Engineer: The target is a GntR family transcriptional regulator from Bacillales: MVKSKVLDNPLPIQIAELLLYRIFSGELVQGQRLKESEIAQELQVSHAPVREAFYILQKDNILERLPRRGVTVRTISDEELNDYIEILVVLLRKAVKDCEDKWNADVHDEFERRVKILQIYHDKMQILNYITSAEDLLRLFFEASKNTASVRFYSQIAMITKVAAQTKWTPNKINQYHQSLRKFIKSIEELNFELAIEEITETTFSSFLPS

The starting binder is: MSELEEKANRYKDFLREKGFKNEEVADFVIEMAVEEYEVLGISFEEFADDYLEALERNGDEEGLRIMREFLEELR

Computed backbone of the complex, before any changes:
Amino acid sequence: MVKSKVLDNPLPIQIAELLLYRIFSGELVQGQRLKESEIAQELQVSHAPVREAFYILQKDNILERLPRRGVTVRTISDEELNDYIEILVVLLRKAVKDCEDKWNADVHDEFERRVKILQIYHDKMQILNYITSAEDLLRLFFEASKNTASVRFYSQIAMITKVAAQTKWTPNKINQYHQSLRKFIKSIEELNFELAIEEITETTFSSFLPS
Amino acid sequence: MSELEEKANRYKDFLREKGFKNEEVADFVIEMAVEEYEVLGISFEEFADDYLEALERNGDEEGLRIMREFLEELR
């Protein structure tokens, strides 16, 4: 049975996810200043968990502290985003390659479950949930590789690219991305990891190219 | 509106009625989880069981009390 991660998170992480959702939805825009006291008042929580949420999001390069004043939503340039995509491709290629010798029935069942969820959100064109489900599907390869360092690095990069996708992706781009991702998925279903590496490489490099 | 969404909305109203401190964050958390569960066809009873387990793991005694009271009122 699937358990929702958000239910298990402690309050500071729940606040961080709420703020991240506001950034994803556009309620909080790049460059916008966030005040700890205003957030605490709005959410009816103390300052401490809000401060912790701000630190969490700063560590993940979503928020940044200005030299003289508070905290802002980071602005990520197209050039910086491309740099993240280049590293993400390296990590994904390694994770998929490392999974070949570790791919068992349990991992395959989990893969199929995540593919099913991904397709549901694509069919409904629920953009935020689709992006999250795509990230969750790719995360499986890092988890199955059993390299804890790679999981941590992927998580940090994915947070940046998720924000970029939610900001920049139109329904047309989501359809193009999904078509490309389906080729990767088919390769894994056929246990063709060499082809899967090439398909995910193409999918990831093209994820922010103009349509 | 599904049975899950309807009961979840009633629970959120119940939280507000009881004066739960972290209401706005709880509303967000419940909405995100319910949306995922709705897609998967999971019942409110299963959602409630998962939520109770999470509240227990997090030591949220007030949240546990309020959810249990809500479930009693549903009977």

Analyst: All structures and outcomes here are computed predictions, and real binding may differ.

Engineer: What happens if the binder changes alanine 33 to proline, glutamate 36 to aspartate, phenylalanine 47 to tryptophan and glutamate 53 to arginine?

Analyst: The calculation strongly disfavors this variant and finds no reliable pose. In the starting binder, Ala33 and Phe47 rest against target Leu7, and Glu53 pairs with target Lys3. Proline may disrupt helix 2, and arginine may repel that lysine.

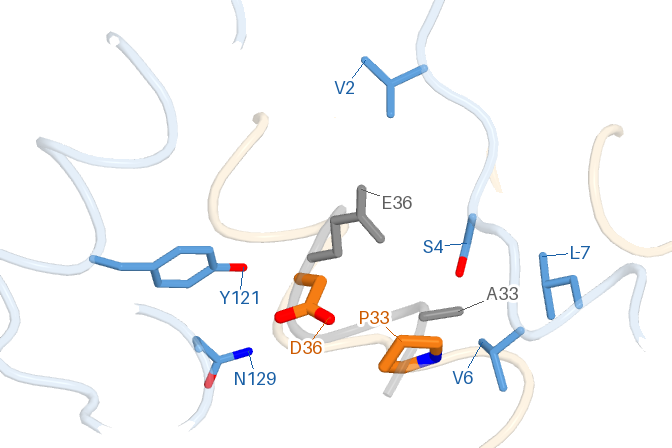
Glutamate 36 to aspartate and alanine 33 to proline, overlaid on the parent's pose near target Ser4 and Leu7, with old side chains gray, new ones orange and target residues blue. In every panel, a dashed line is a polar contact in that particular model; the description keeps to bonds found in a majority of the models.

Engineer: And phenylalanine 28 to tyrosine with arginine 57 to lysine?

Analyst: This is predicted to bind more weakly. Tyr28 keeps the ring's contacts with target Glu17, Leu18 and Tyr21, adding a hydrogen bond to Glu17's backbone. Lys57 loses the salt bridge to target Asp8, which may outweigh that gain.

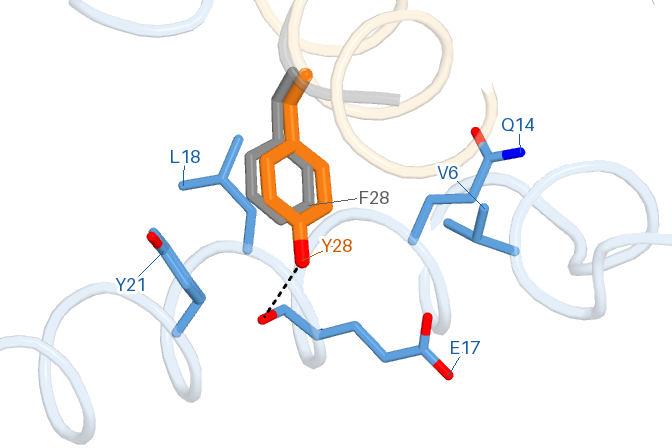
Phenylalanine 28 to tyrosine beside target Glu17, Leu18 and Tyr21.

Engineer: What about valine 39 to isoleucine, leucine 40 to isoleucine, aspartate 50 to glutamate and glutamate 53 to tryptophan?

Analyst: A weaker binder is expected. Glu50 reaches target Lys3 and Leu7, but Trp53 gives up the Lys3 salt bridge and Ile40 loses target Ile117. Ile39 keeps valine's partners.

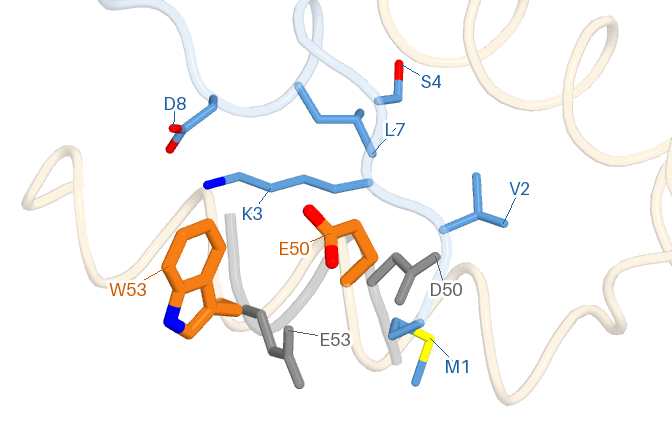
Aspartate 50 to glutamate and glutamate 53 to tryptophan near target Lys3, Leu7 and Asp8.

Engineer: Lysine 21 to isoleucine, glutamate 24 to alanine, tyrosine 37 to histidine and valine 39 to alanine?

Analyst: By the model, binding is far less likely, with no dependable pose. The smaller side chains may remove support along helix 2, where Glu24 meets target Leu43, Tyr37 meets target Ser4, and Val39 meets target Ile120 and Tyr121.

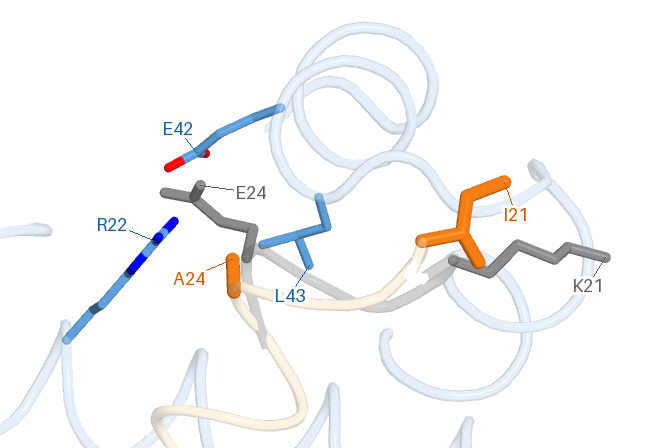
Glutamate 24 to alanine and lysine 21 to isoleucine near target Glu42 and Leu43.

Engineer: How do glutamate 24 to isoleucine and alanine 54 to glycine fare?

Analyst: They are predicted to stabilize the complex greatly, and this variant becomes the parent. Ile24, early in helix 2, lies against target Leu43 and Gln44, and it removes a negative charge near target Glu42, plausibly relieving repulsion. In helix 3, Gly54 only grazes target Leu7 and Asp8, where alanine made firm contact. Either mutation could drive the gain.

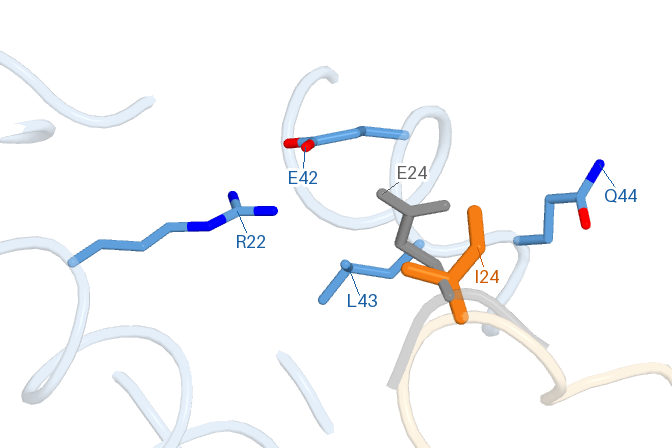
Glutamate 24 to isoleucine beside target Glu42, Leu43 and Gln44.

Engineer: From that parent, what about glutamate 38 to aspartate, glycine 54 to alanine, arginine 57 to lysine and isoleucine 66 to leucine?

Analyst: The calculation disfavors them. Ala54 regains target Leu7, but Lys57 again forfeits the salt bridge to target Asp8, suggesting arginine's longer, branched tip suits it better. Positions 38 and 66 make no lasting target contact.

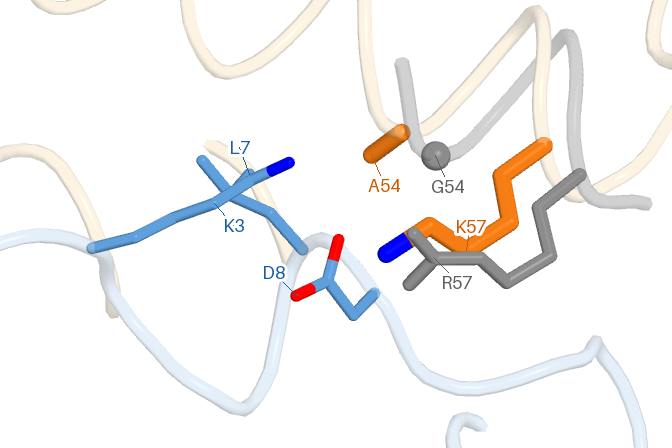
Glycine 54 to alanine and arginine 57 to lysine near target Leu7 and Asp8.

Engineer: Leucine 40 to proline, isoleucine 42 to phenylalanine, glutamate 46 to valine and asparagine 58 to arginine?

Analyst: Much weaker binding is predicted, in a different pose. The parent's Asn58 hydrogen bonds to the backbone of target Asp8 and Asn9, whereas Arg58 pairs with target Asp83. Pro40 leaves target Val2 for Arg93 and Lys97. Losing the asparagine's bonds or distorting helix 2 could explain the move.

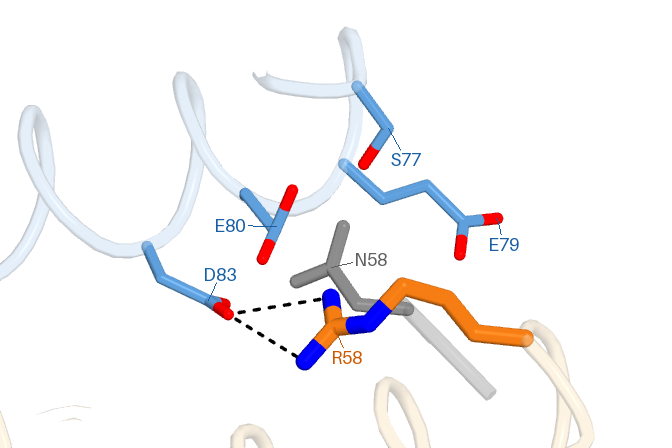
Asparagine 58 to arginine near target Glu80 and Asp83, with the parent overlaid on the new pose.

Engineer: What of isoleucine 24 to threonine, isoleucine 42 to leucine, glutamate 46 to aspartate and glycine 54 to alanine?

Analyst: These are predicted to destabilize the complex severely. The smaller, polar Thr24 keeps target Leu43 but loses Gln44. Ala54 touches target Leu7, while binder Tyr37 and Asn58 lose hydrogen bonds to the backbone of target Ser4 and Asp8, respectively. Positions 42 and 46 stay peripheral.

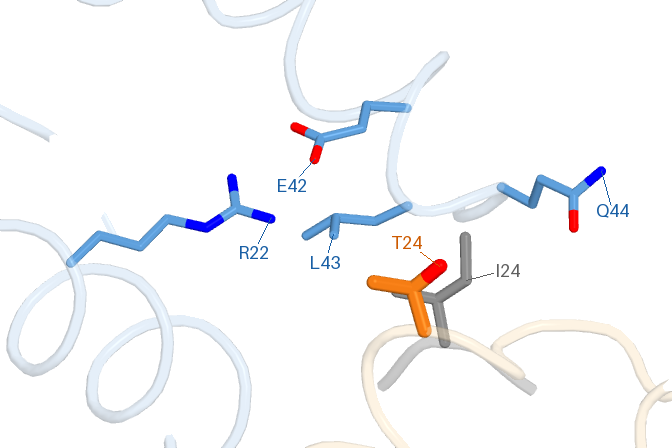
Isoleucine 24 to threonine beside target Leu43 and Gln44.

Engineer: And isoleucine 24 to leucine with glutamate 35 to valine?

Analyst: That is expected to be a weaker binder. Leu24 trades target Gln44 for Glu42. Val35 leans on target Tyr121 but cannot make glutamate's hydrogen bond to target Asn129. The cost could lie in either shape or polarity.

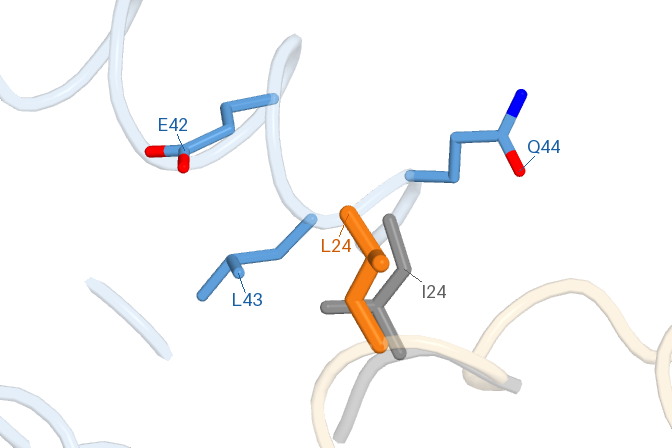
Isoleucine 24 to leucine beside target Glu42, Leu43 and Gln44.

Engineer: Glutamate 35 to serine, glutamate 36 to tyrosine, glutamate 46 to lysine and glycine 54 to serine?

Analyst: The model makes this variant less likely to bind. Ser35 keeps the bond to target Asn129, Tyr36 switches its hydrogen bond from target Ser4 to Arg113, Lys46 reaches target Met1, and Ser54 bonds to target Leu7's backbone. However, binder Asn22, Ile24 and Val25 lose target Leu11, Gln44 and Ile15, respectively, which may matter more.

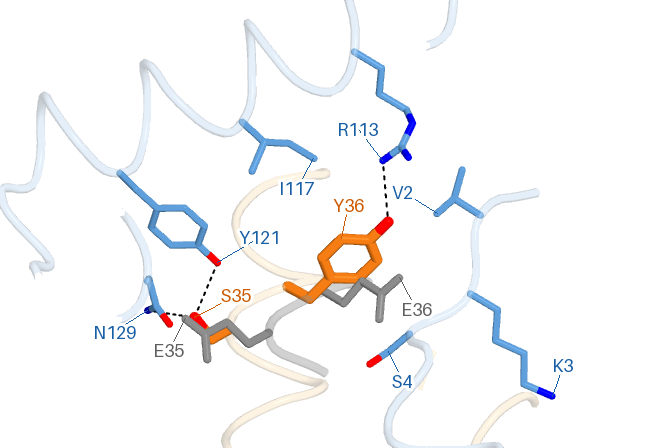
Glutamate 36 to tyrosine and glutamate 35 to serine near target Ser4, Arg113 and Asn129.

Engineer: What about glutamate 23 to valine, glutamate 31 to aspartate, leucine 40 to glutamine and isoleucine 42 to leucine?

Analyst: This variant is predicted to bind more tightly and becomes the parent. The mutated residues' contacts don't explain why: Val23 and Asp31 have no lasting ones, and Gln40 and Leu42 only brush target Val2, which Leu40 rested against. Binder Glu35 gains packing and a hydrogen bond with target Tyr121, so the benefit may be indirect.

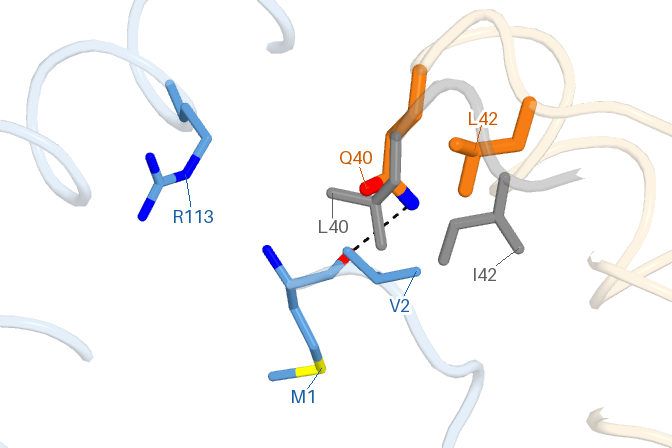
Leucine 40 to glutamine and isoleucine 42 to leucine near target Met1 and Val2.

Engineer: Lysine 21 to threonine, glutamate 36 to threonine, glycine 54 to phenylalanine and arginine 57 to tyrosine?

Analyst: The set is heavily disfavored by the calculation, and its pose is uncertain. It replaces Glu36, which hydrogen bonds to target Ser4, and Arg57, which pairs with target Asp8. A ring at position 54 may also crowd target Leu7.

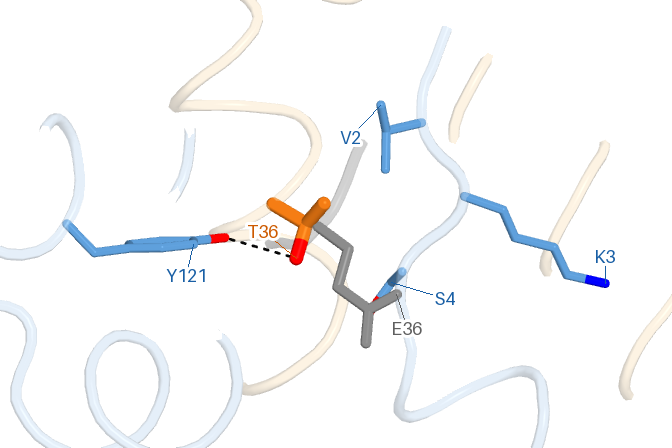
Glutamate 36 to threonine near target Ser4 and Tyr121.

Engineer: How about glutamate 35 to aspartate, glutamine 40 to leucine, glycine 54 to leucine and asparagine 58 to glutamine?

Analyst: A far weaker binder is expected. Asp35 bonds to target Tyr121 and Asn129, Leu40 meets target Ile117, and Leu54 meets target Leu7. Yet Gln58 abandons the backbone of target Asp8 and Asn9 for Gln14, and binder Asn22 and Val25 lose target Leu11. Added bulk on helix 3 may shift how the binder sits.

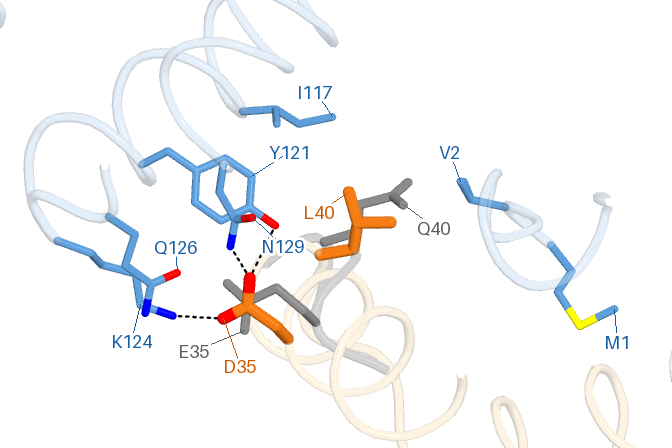
Glutamate 35 to aspartate and glutamine 40 to leucine near target Ile117, Tyr121 and Asn129.

Engineer: And the binder's lysine 7 to leucine with glutamate 46 to aspartate?

Analyst: Predicted binding is essentially unchanged, so the parent stays. Neither position holds a target contact before or after.

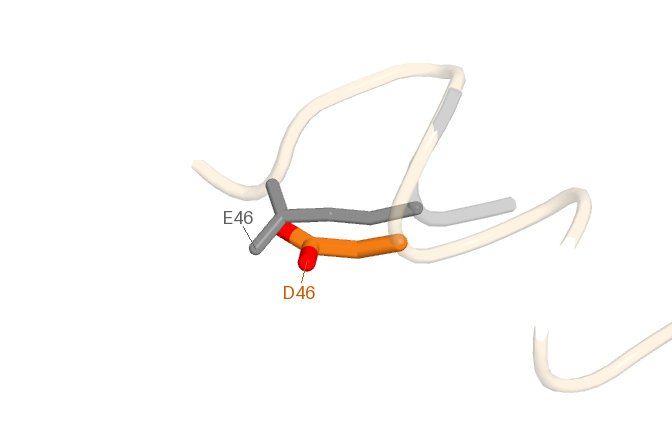
Glutamate 46 to aspartate, with no target residue near enough to draw.

Engineer: Alanine 33 to lysine, glutamate 36 to histidine, glutamate 53 to aspartate and glycine 54 to tyrosine?

Analyst: Together they are predicted to destabilize the complex greatly. Lys33, His36 and Asp53 lose target Leu7, Ser4 and Lys3, respectively, and binder Tyr37 also leaves Ser4. Tyr54 bonds to target Gln14, apparently too little to offset releasing the target's N-terminal segment.

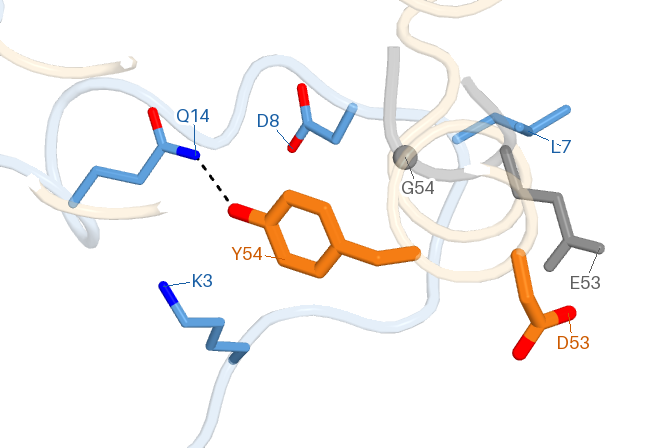
Glycine 54 to tyrosine and glutamate 53 to aspartate near target Lys3, Leu7 and Gln14.

Engineer: Which design comes out best?

Analyst: The current parent, carrying Val23, Ile24, Asp31, Gln40, Leu42 and Gly54, has a confidently modelled interface and is predicted to bind far more tightly than the start: MSELEEKANRYKDFLREKGFKNVIVADFVIDMAVEEYEVQGLSFEEFADDYLEGLERNGDEEGLRIMREFLEELR

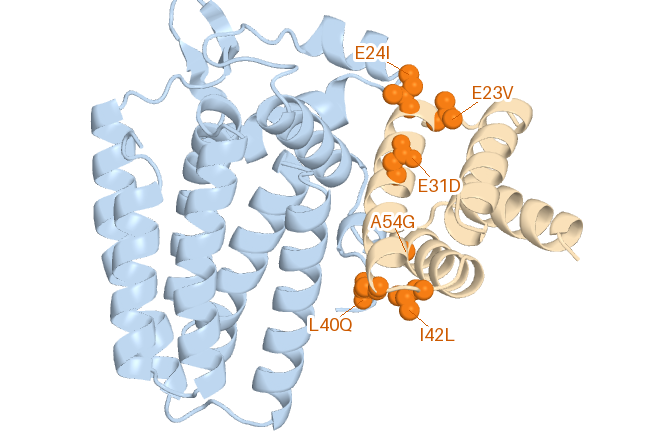
The final complex, with the target pale blue, the binder pale orange and side chains that differ from the start as orange spheres.

Engineer: What does this target want from a binder?

Analyst: The predictions favor a nonpolar face on helix 2: Ile24 against target Leu43 and Gln44, Val25 against target Leu11 and Ile15, and Phe28 against target Leu18 and Tyr21. Binder Ala33 and Phe47 cover target Leu7, while nonpolar Val39 and hydrogen-bonding Glu35 meet target Tyr121.

Along the target's N-terminal segment, they favor polar partners: binder Glu36 and Tyr37 for Ser4, Glu53 for Lys3, Arg57 for Asp8, and Asn58 for the backbone of Asp8 and Asn9.

They lean against a negative charge near target Glu42, anything larger than glycine at binder position 54, proline in helix 2, and giving up the salt bridges. Because the mutations come in groups, each single-position preference remains an inference.